A leucine on an exposed loop, beside a small sheet edged with acidic side chains, marks the binding site on this DUF2283 domain-containing protein from Verrucomicrobiota. The binder is a nanobody, numbered sequentially rather than by an antibody scheme. All structures and binding effects here are computed, not measured.

Target: MKKETQKLIVHSSRPPVVEFDAEAMAVYVRFRPGKVARTVECEASSMHVAIDLNGRGDVLGIEAIGMQELVIEQLLAAARVETPKIDYSRARLIATGSLIPA

Starting nanobody: QVQLVETGGGSVQAGDSLTLSCAASERIDSFYAIGWYRQVPGKEREPVAALRGYSGSTNYADSVEGRFTISRDNAKNTMYLRMSSLKPEDTAVYYCAAVESIRYIYDFKYWGQGTQVTVSS

Predicted complex (target, then binder):
Amino acid sequence: MKKETQKLIVHSSRPPVVEFDAEAMAVYVRFRPGKVARTVECEASSMHVAIDLNGRGDVLGIEAIGMQELVIEQLLAAARVETPKIDYSRARLIATGSLIPA
Amino acid sequence: QVQLVETGGGSVQAGDSLTLSCAASERIDSFYAIGWYRQVPGKEREPVAALRGYSGSTNYADSVEGRFTISRDNAKNTMYLRMSSLKPEDTAVYYCAAVESIRYIYDFKYWGQGTQVTVSS
Repeated sequence: MKKETQKLIVHSSRPPVVEFDAEAMAVYVRFRPGKVARTVECEASSMHVAIDLNGRGDVLGIEAIGMQELVIEQLLAAARVETPKIDYSRARLIATGSLIPA
Repeated sequence: QVQLVETGGGSVQAGDSLTLSCAASERIDSFYAIGWYRQVPGKEREPVAALRGYSGSTNYADSVEGRFTISRDNAKNTMYLRMSSLKPEDTAVYYCAAVESIRYIYDFKYWGQGTQVTVSS
């Protein structure tokens, strides 16, 4: 069975919040808030990609595991996610330091 | 969908060692994080140790660092907690817990039923 080509769209031009854990090689790029209704998973190169969708099918965020370097445009291409123009220079980056809260 | 089953609990004396096992229904490396919490009756569950499923790197609560070692066997879908130099205050029900995504790092989604560890002085 062939996988269908997916068109997944971010309906926000706000700079994302990026949560990352370098020790896990894990990142979550959050484009907008919302309740996750469905998650689409795929493999791209040597990484696992998960795309969270709301009830209307709009992209809320993208998770990548196995990505040594985050290049958001490469992640978007791997996930087959389209965005409007976004000013990534204003993105907020939040590092996760420990799995055990203080 | 994900199932976690703890084994290896029991009663021991202070200073003894004990190893807990957590059998998972999926590969350990498919989780962002998997680890151990413990709960004393009347208190909240507290994190003990966790590892990152992809890389295997670990973190420990201050109260157990240097005494407990978390590890995994990916071929067996099993995570372990080796507890040494046990103290009466380590007495608790120990839970295996896992989360599939960094966005849920402190709100683990999947939980086992727990296994009792009792340490007598």

Would Asn59→Phe, in the nanobody's CDR2, be considered affinity-maturing?

Result: No, predicted affinity erodes sharply. Asn59 touches the target's Ser98 and Leu99 and hydrogen-bonds to the Leu99 backbone. Phenylalanine cannot make that bond, which may explain why the variant has no reliable docking position.

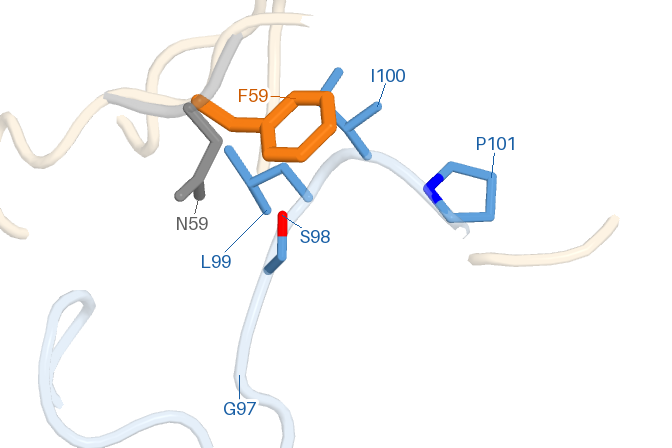
Asn59→Phe laid onto the earlier pose near target Ser98 and Leu99, with the old side chain gray, the new orange and target residues blue. Only one of the repeated predictions is pictured each time, with dashes for its possible hydrogen bonds; the discussion ignores those that don't recur across predictions.

How would you rate Arg52→Met, in CDR2: positive, negative or null?

Result: Strongly negative, by prediction. Arg52 forms salt bridges with the target's Asp21 and Glu23 and rests against Ala24 and Leu99. Methionine is long but uncharged, and the binding mode becomes uncertain, suggesting that the charge matters.

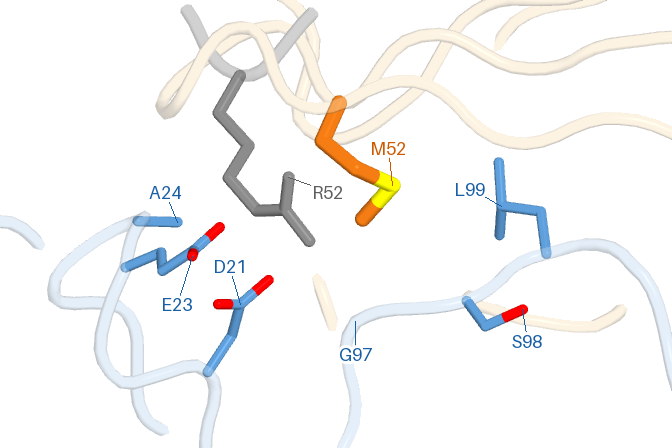
Arg52→Met near target Asp21, Glu23 and Leu99.

What's the likely effect of Ser101→Phe, in CDR3?

Result: No real change in predicted binding. Serine's hydrogen bond to the target's Glu63 gives way to ring contacts with Glu41, Ala50 and Glu63, perhaps an even trade. The starting design stays.

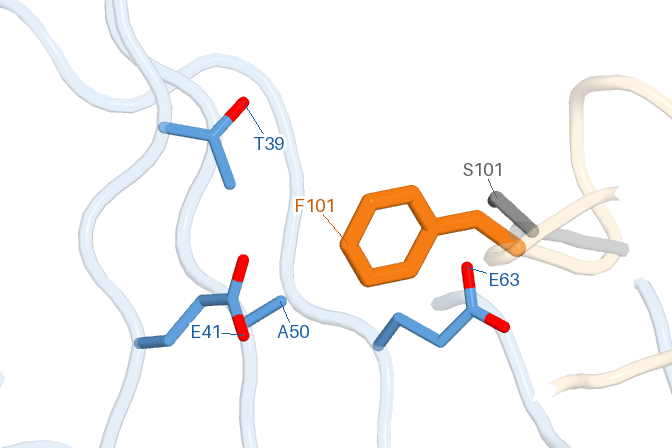
Ser101→Phe near target Glu41, Ala50 and Glu63.

Would Ile102→His, in CDR3, mature affinity?

Result: No, computed affinity falls. Ile102 lies against the target's Phe20 and Asp21, and its backbone bonds to Glu63. The variant cannot be placed with confidence; a polar ring probably suits this spot less than a branched hydrocarbon.

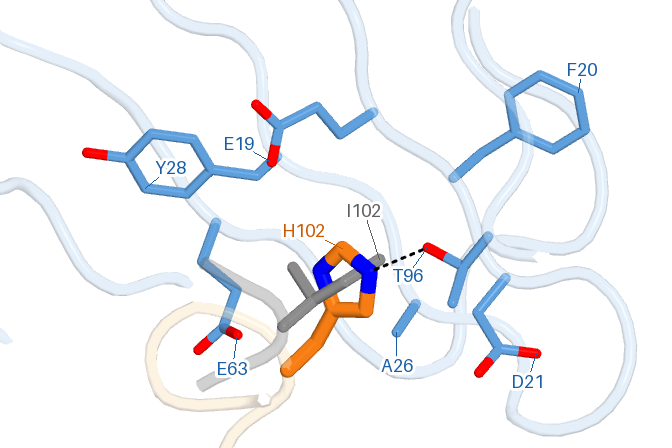
Ile102→His near target Phe20, Asp21 and Glu63.

Is Ser55→Lys, in CDR2, positive, negative or null?

Result: Very negative in the model. Ser55 hydrogen-bonds to the backbone of the target's Glu23, and with lysine no dependable complex emerges. Despite the acid nearby, a long side chain may not fit so close to the target's helical turn.

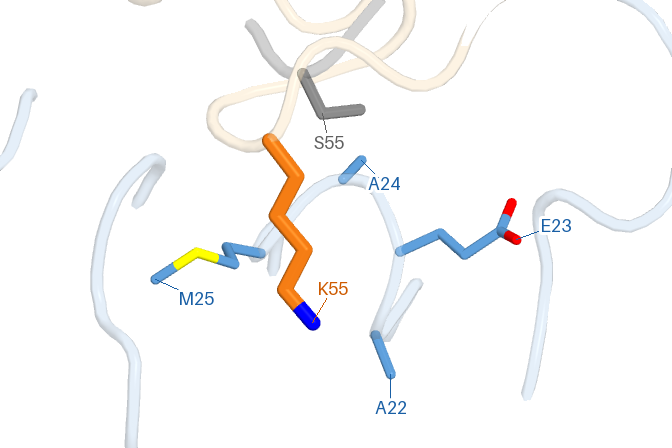
Ser55→Lys near target Glu23 and Ala24.

What should we expect from Ile105→Arg, in CDR3?

Result: A predicted gain in binding. Isoleucine touches the target's Thr96 and Leu99. Arginine keeps the Thr96 contact and reaches Glu19 for a new salt bridge, the likely source of the gain. The binder's Tyr32 also acquires a hydrogen bond to Thr96. This becomes the best design so far.

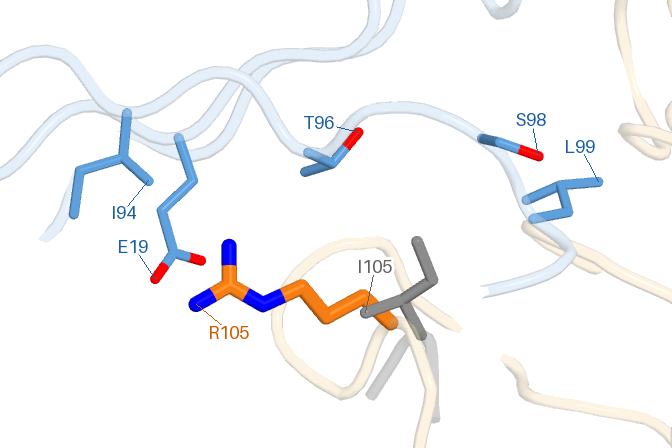
Ile105→Arg near target Glu19, Thr96 and Leu99.

With Arg105 carried forward, would Ser101→Pro count as affinity-maturing?

Result: No, modelled affinity drops steeply, and the pose is unresolved. Proline cannot bond to the target's Glu63, but neither could the tolerated phenylalanine. Its restriction of the CDR3 backbone is the likelier problem.

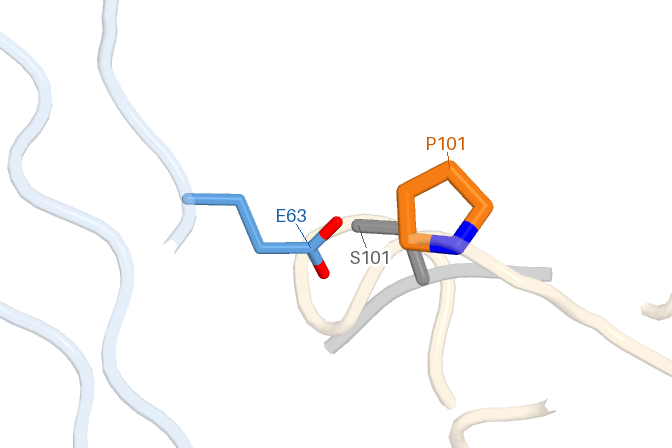
Ser101→Pro near target Glu63.

Where does Arg52→Ile fall: positive, negative or null?

Result: Heavily negative, as computed. In the best design so far, Arg52 bonds to the backbone of the target's Gly97 as well as bridging Asp21 and Glu23. Isoleucine can do neither, and no convincing complex is found.

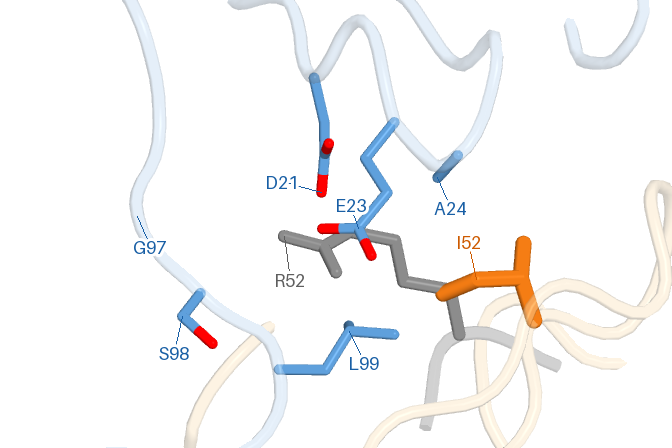
Arg52→Ile near target Asp21, Glu23 and Gly97.

What's the likely effect of Asn59→Arg together with Ser101→Thr?

Result: A large predicted loss, with no settled pose. Asn59 fits against the target's Ser98, Leu99 and Ile100, where arginine may be too bulky. Threonine could in principle keep serine's bond to Glu63, but the two mutations cannot be judged separately.

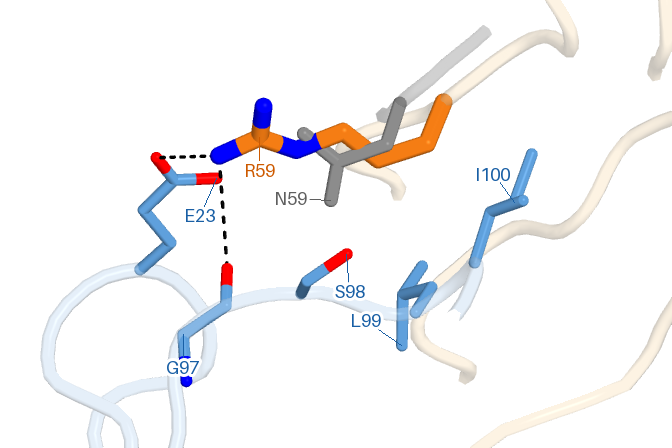
Asn59→Arg near target Ser98, Leu99 and Ile100.

Would Arg103→Asp, in CDR3, be a maturing change?

Result: No, expected affinity erodes severely. Arg103 leans on the target's Tyr28 and forms a salt bridge with the target's Asp52. Aspartate would set acid against acid, and repulsion plausibly explains why the docking becomes uncertain.

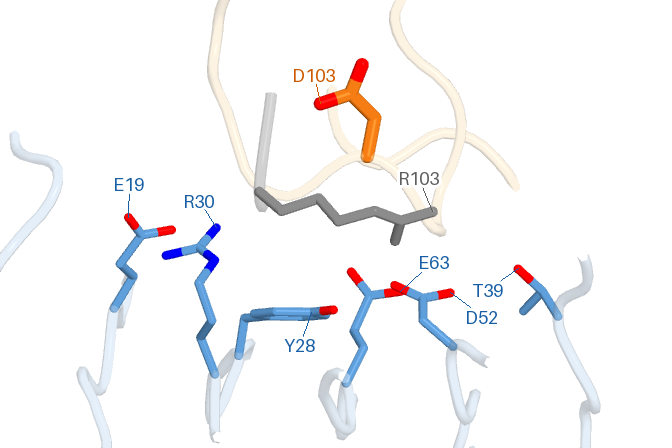
Arg103→Asp laid onto the earlier pose near target Tyr28, Asp52 and Glu63.

How does Arg103→Tyr rate: positive, negative or null?

Result: Negative by prediction, though less so than aspartate. Tyrosine keeps the contact with the target's Tyr28 and meets Arg30, but the salt bridge is lost, as are two hydrogen bonds from other binder residues to Thr96. The pair of variants suggests that positive charge is best here, neutral poorer and negative poorest.

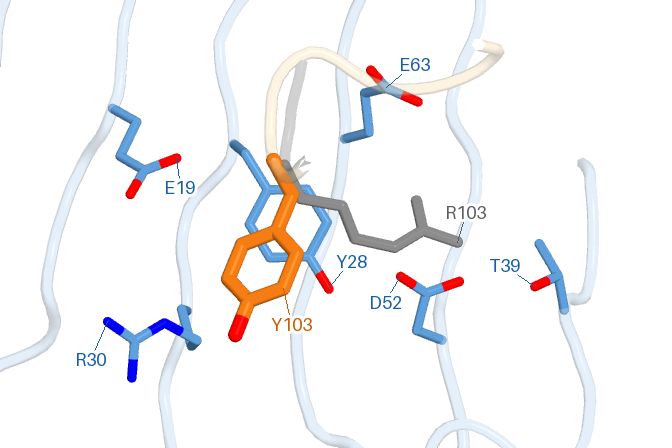
Arg103→Tyr near target Tyr28, Arg30 and Asp52.

What follows from combining Arg52→Asp with Arg105→Lys?

Result: A steep loss in computed binding, without a trustworthy pose. Lysine retains the charge that pairs with the target's Glu19, whereas aspartate would face the like-charged Asp21 and Glu23. Position 52 is the stronger suspect, though lysine is not tested alone.

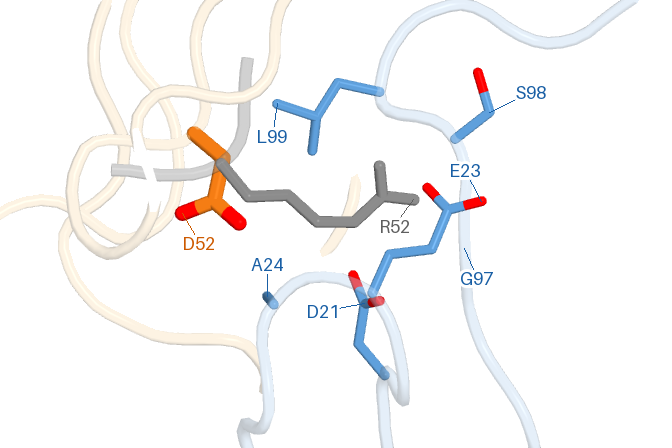
Arg52→Asp near target Asp21 and Glu23.

Would Arg52→Tyr plus Tyr106→Asp, in CDR3, mature affinity?

Result: No, predicted affinity declines greatly. Tyr52 still touches the target's Glu23, Ala24 and Leu99, but both salt bridges disappear. Tyr106 bonds to the backbone of the target's Thr96 and Ser98 and touches Leu99 and Pro101, while Asp106 makes no lasting contact. Losing Arg52 could suffice, but either mutation may contribute.

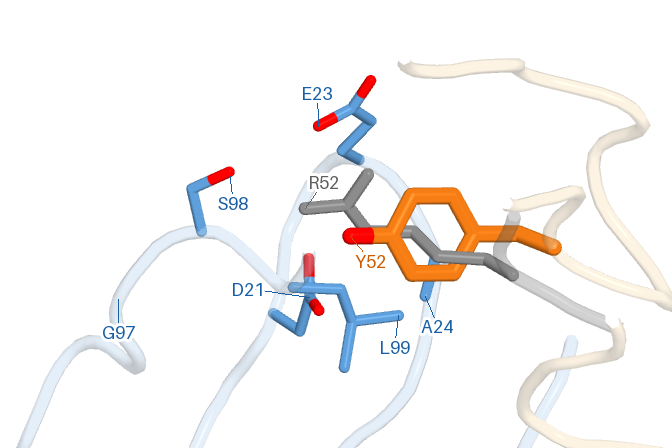
Arg52→Tyr near target Asp21, Glu23 and Leu99.

Are Tyr54→Val and Ser55→Gly, together in CDR2, positive, negative or null?

Result: Positive, by prediction. Tyr54 contacts the target's Met25, Ile65 and Gly66, whereas valine rests on Ala24. Glycine gives up serine's hydrogen bond and only grazes Glu23. These contacts do not explain the gain; smaller residues may let the loop settle more easily. Neither mutation can take sole credit, and both join the best design so far.

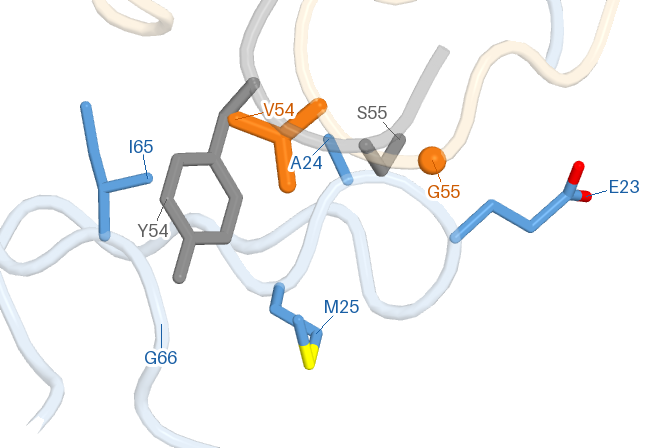
Tyr54→Val and Ser55→Gly near target Glu23, Ala24, Met25 and Ile65.

What's the likely effect of Tyr32→Leu, in CDR1?

Result: A major loss in modelled binding. Tyr32 hydrogen-bonds to the target's Asp21 and Thr96 and nestles against Ala24 and Leu99. Leucine, shorter and lacking a hydroxyl, merely brushes Ala24 and Ala26, apparently leaving this central space poorly filled.

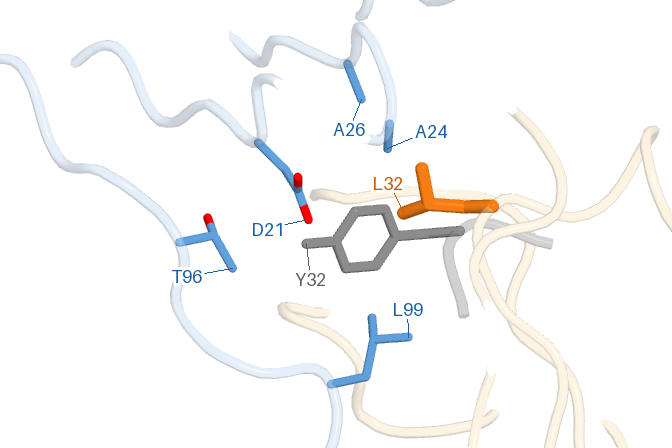
Tyr32→Leu near target Asp21, Ala24, Thr96 and Leu99.

Would Tyr32→Ile be considered affinity-maturing?

Result: No, computed affinity again erodes sharply. Isoleucine contacts only the target's Ile65. As with leucine, the binder's Tyr106 picks up a bond to Asp21 but loses its bond to Ser98. Hydrophobicity alone seems unable to replace tyrosine's reach and hydroxyl.

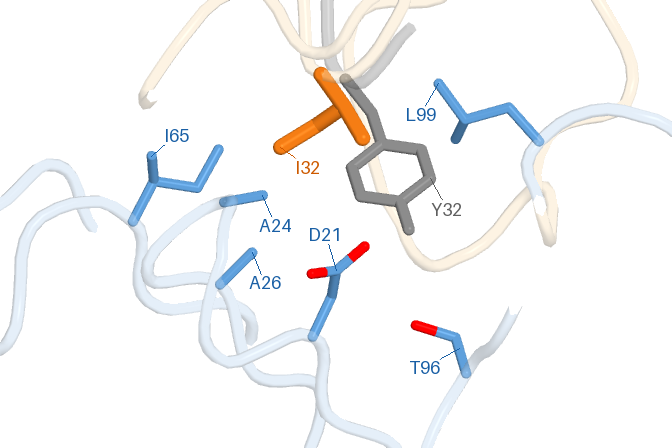
Tyr32→Ile near target Asp21, Ile65 and Leu99.

How would you rate Tyr106→Lys: positive, negative or null?

Result: Positive in the model. Tyrosine bonds to the backbone of the target's Ser98 and touches Leu99 and Pro101, yet lysine holds no persistent contact. The binder's Asn59 regains contact with Ile100, while its Tyr32 loses the bond to Thr96. The contacts offer no clear reason, though extra positive charge near an acidic site may help. Lys106 is carried forward.

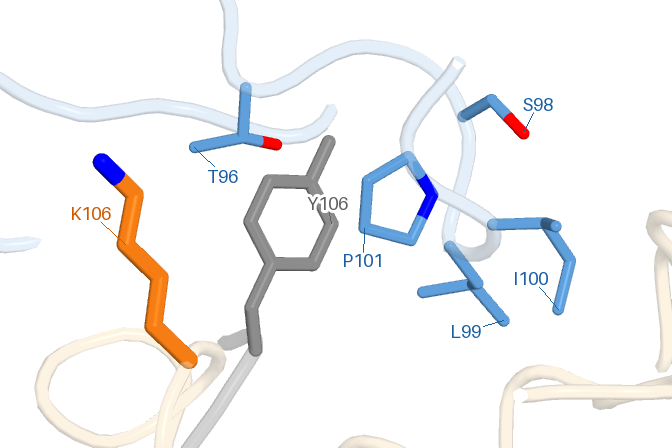
Tyr106→Lys near target Ser98, Leu99 and Pro101.

What should we expect from Arg52→Leu?

Result: A large predicted loss, with the binding mode in doubt. Leucine can neither pair with the target's Asp21 and Glu23 nor bond to Gly97, the same probable shortcoming as with methionine and isoleucine.

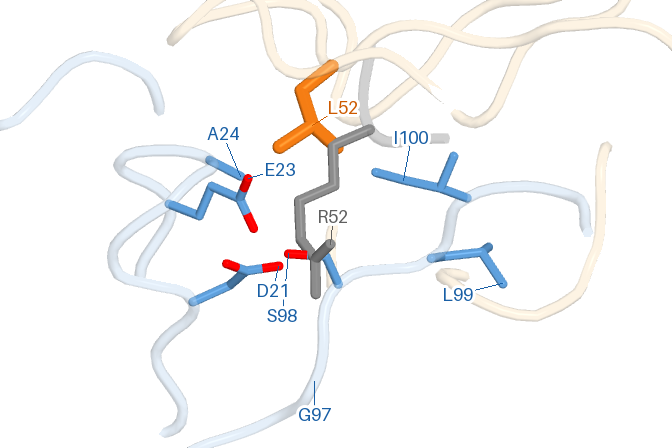
Arg52→Leu near target Asp21, Glu23 and Gly97.

The best design overall carries Tyr54→Val, Ser55→Gly, Ile105→Arg and Tyr106→Lys. It is predicted to bind far better than the starting nanobody, with a confidently modelled interface.

Final nanobody: QVQLVETGGGSVQAGDSLTLSCAASERIDSFYAIGWYRQVPGKEREPVAALRGVGGSTNYADSVEGRFTISRDNAKNTMYLRMSSLKPEDTAVYYCAAVESIRYRKDFKYWGQGTQVTVSS

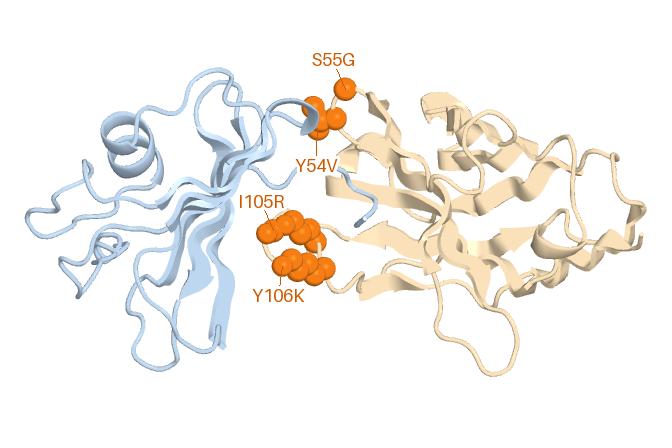
The final complex, with the target pale blue, the binder pale orange and side chains that differ from the start as orange spheres.

Against this target, the predictions favor positive charges placed to meet its acids: the binder's Arg52 with Asp21 and Glu23, Arg103 with the target's Asp52 and Glu63, and Arg105 with Glu19. They also favor enclosing the target's Leu99, with tyrosine at binder position 32 reaching on to Asp21 and a compact asparagine at 59 bonding to the loop's backbone. Position 102 suits the hydrophobic isoleucine, beside the target's Phe20.

At the edges, the predictions favor small residues at binder positions 54 and 55, tested as a pair, and lysine at 106, while 101 accepts serine or phenylalanine. They weigh against replacing Arg52 or Arg103, especially with an acid, and against aliphatic residues at 32, bulk at 59, histidine at 102 and proline at 101. Positive charge is not favored everywhere, as the predicted loss with lysine at 55 shows.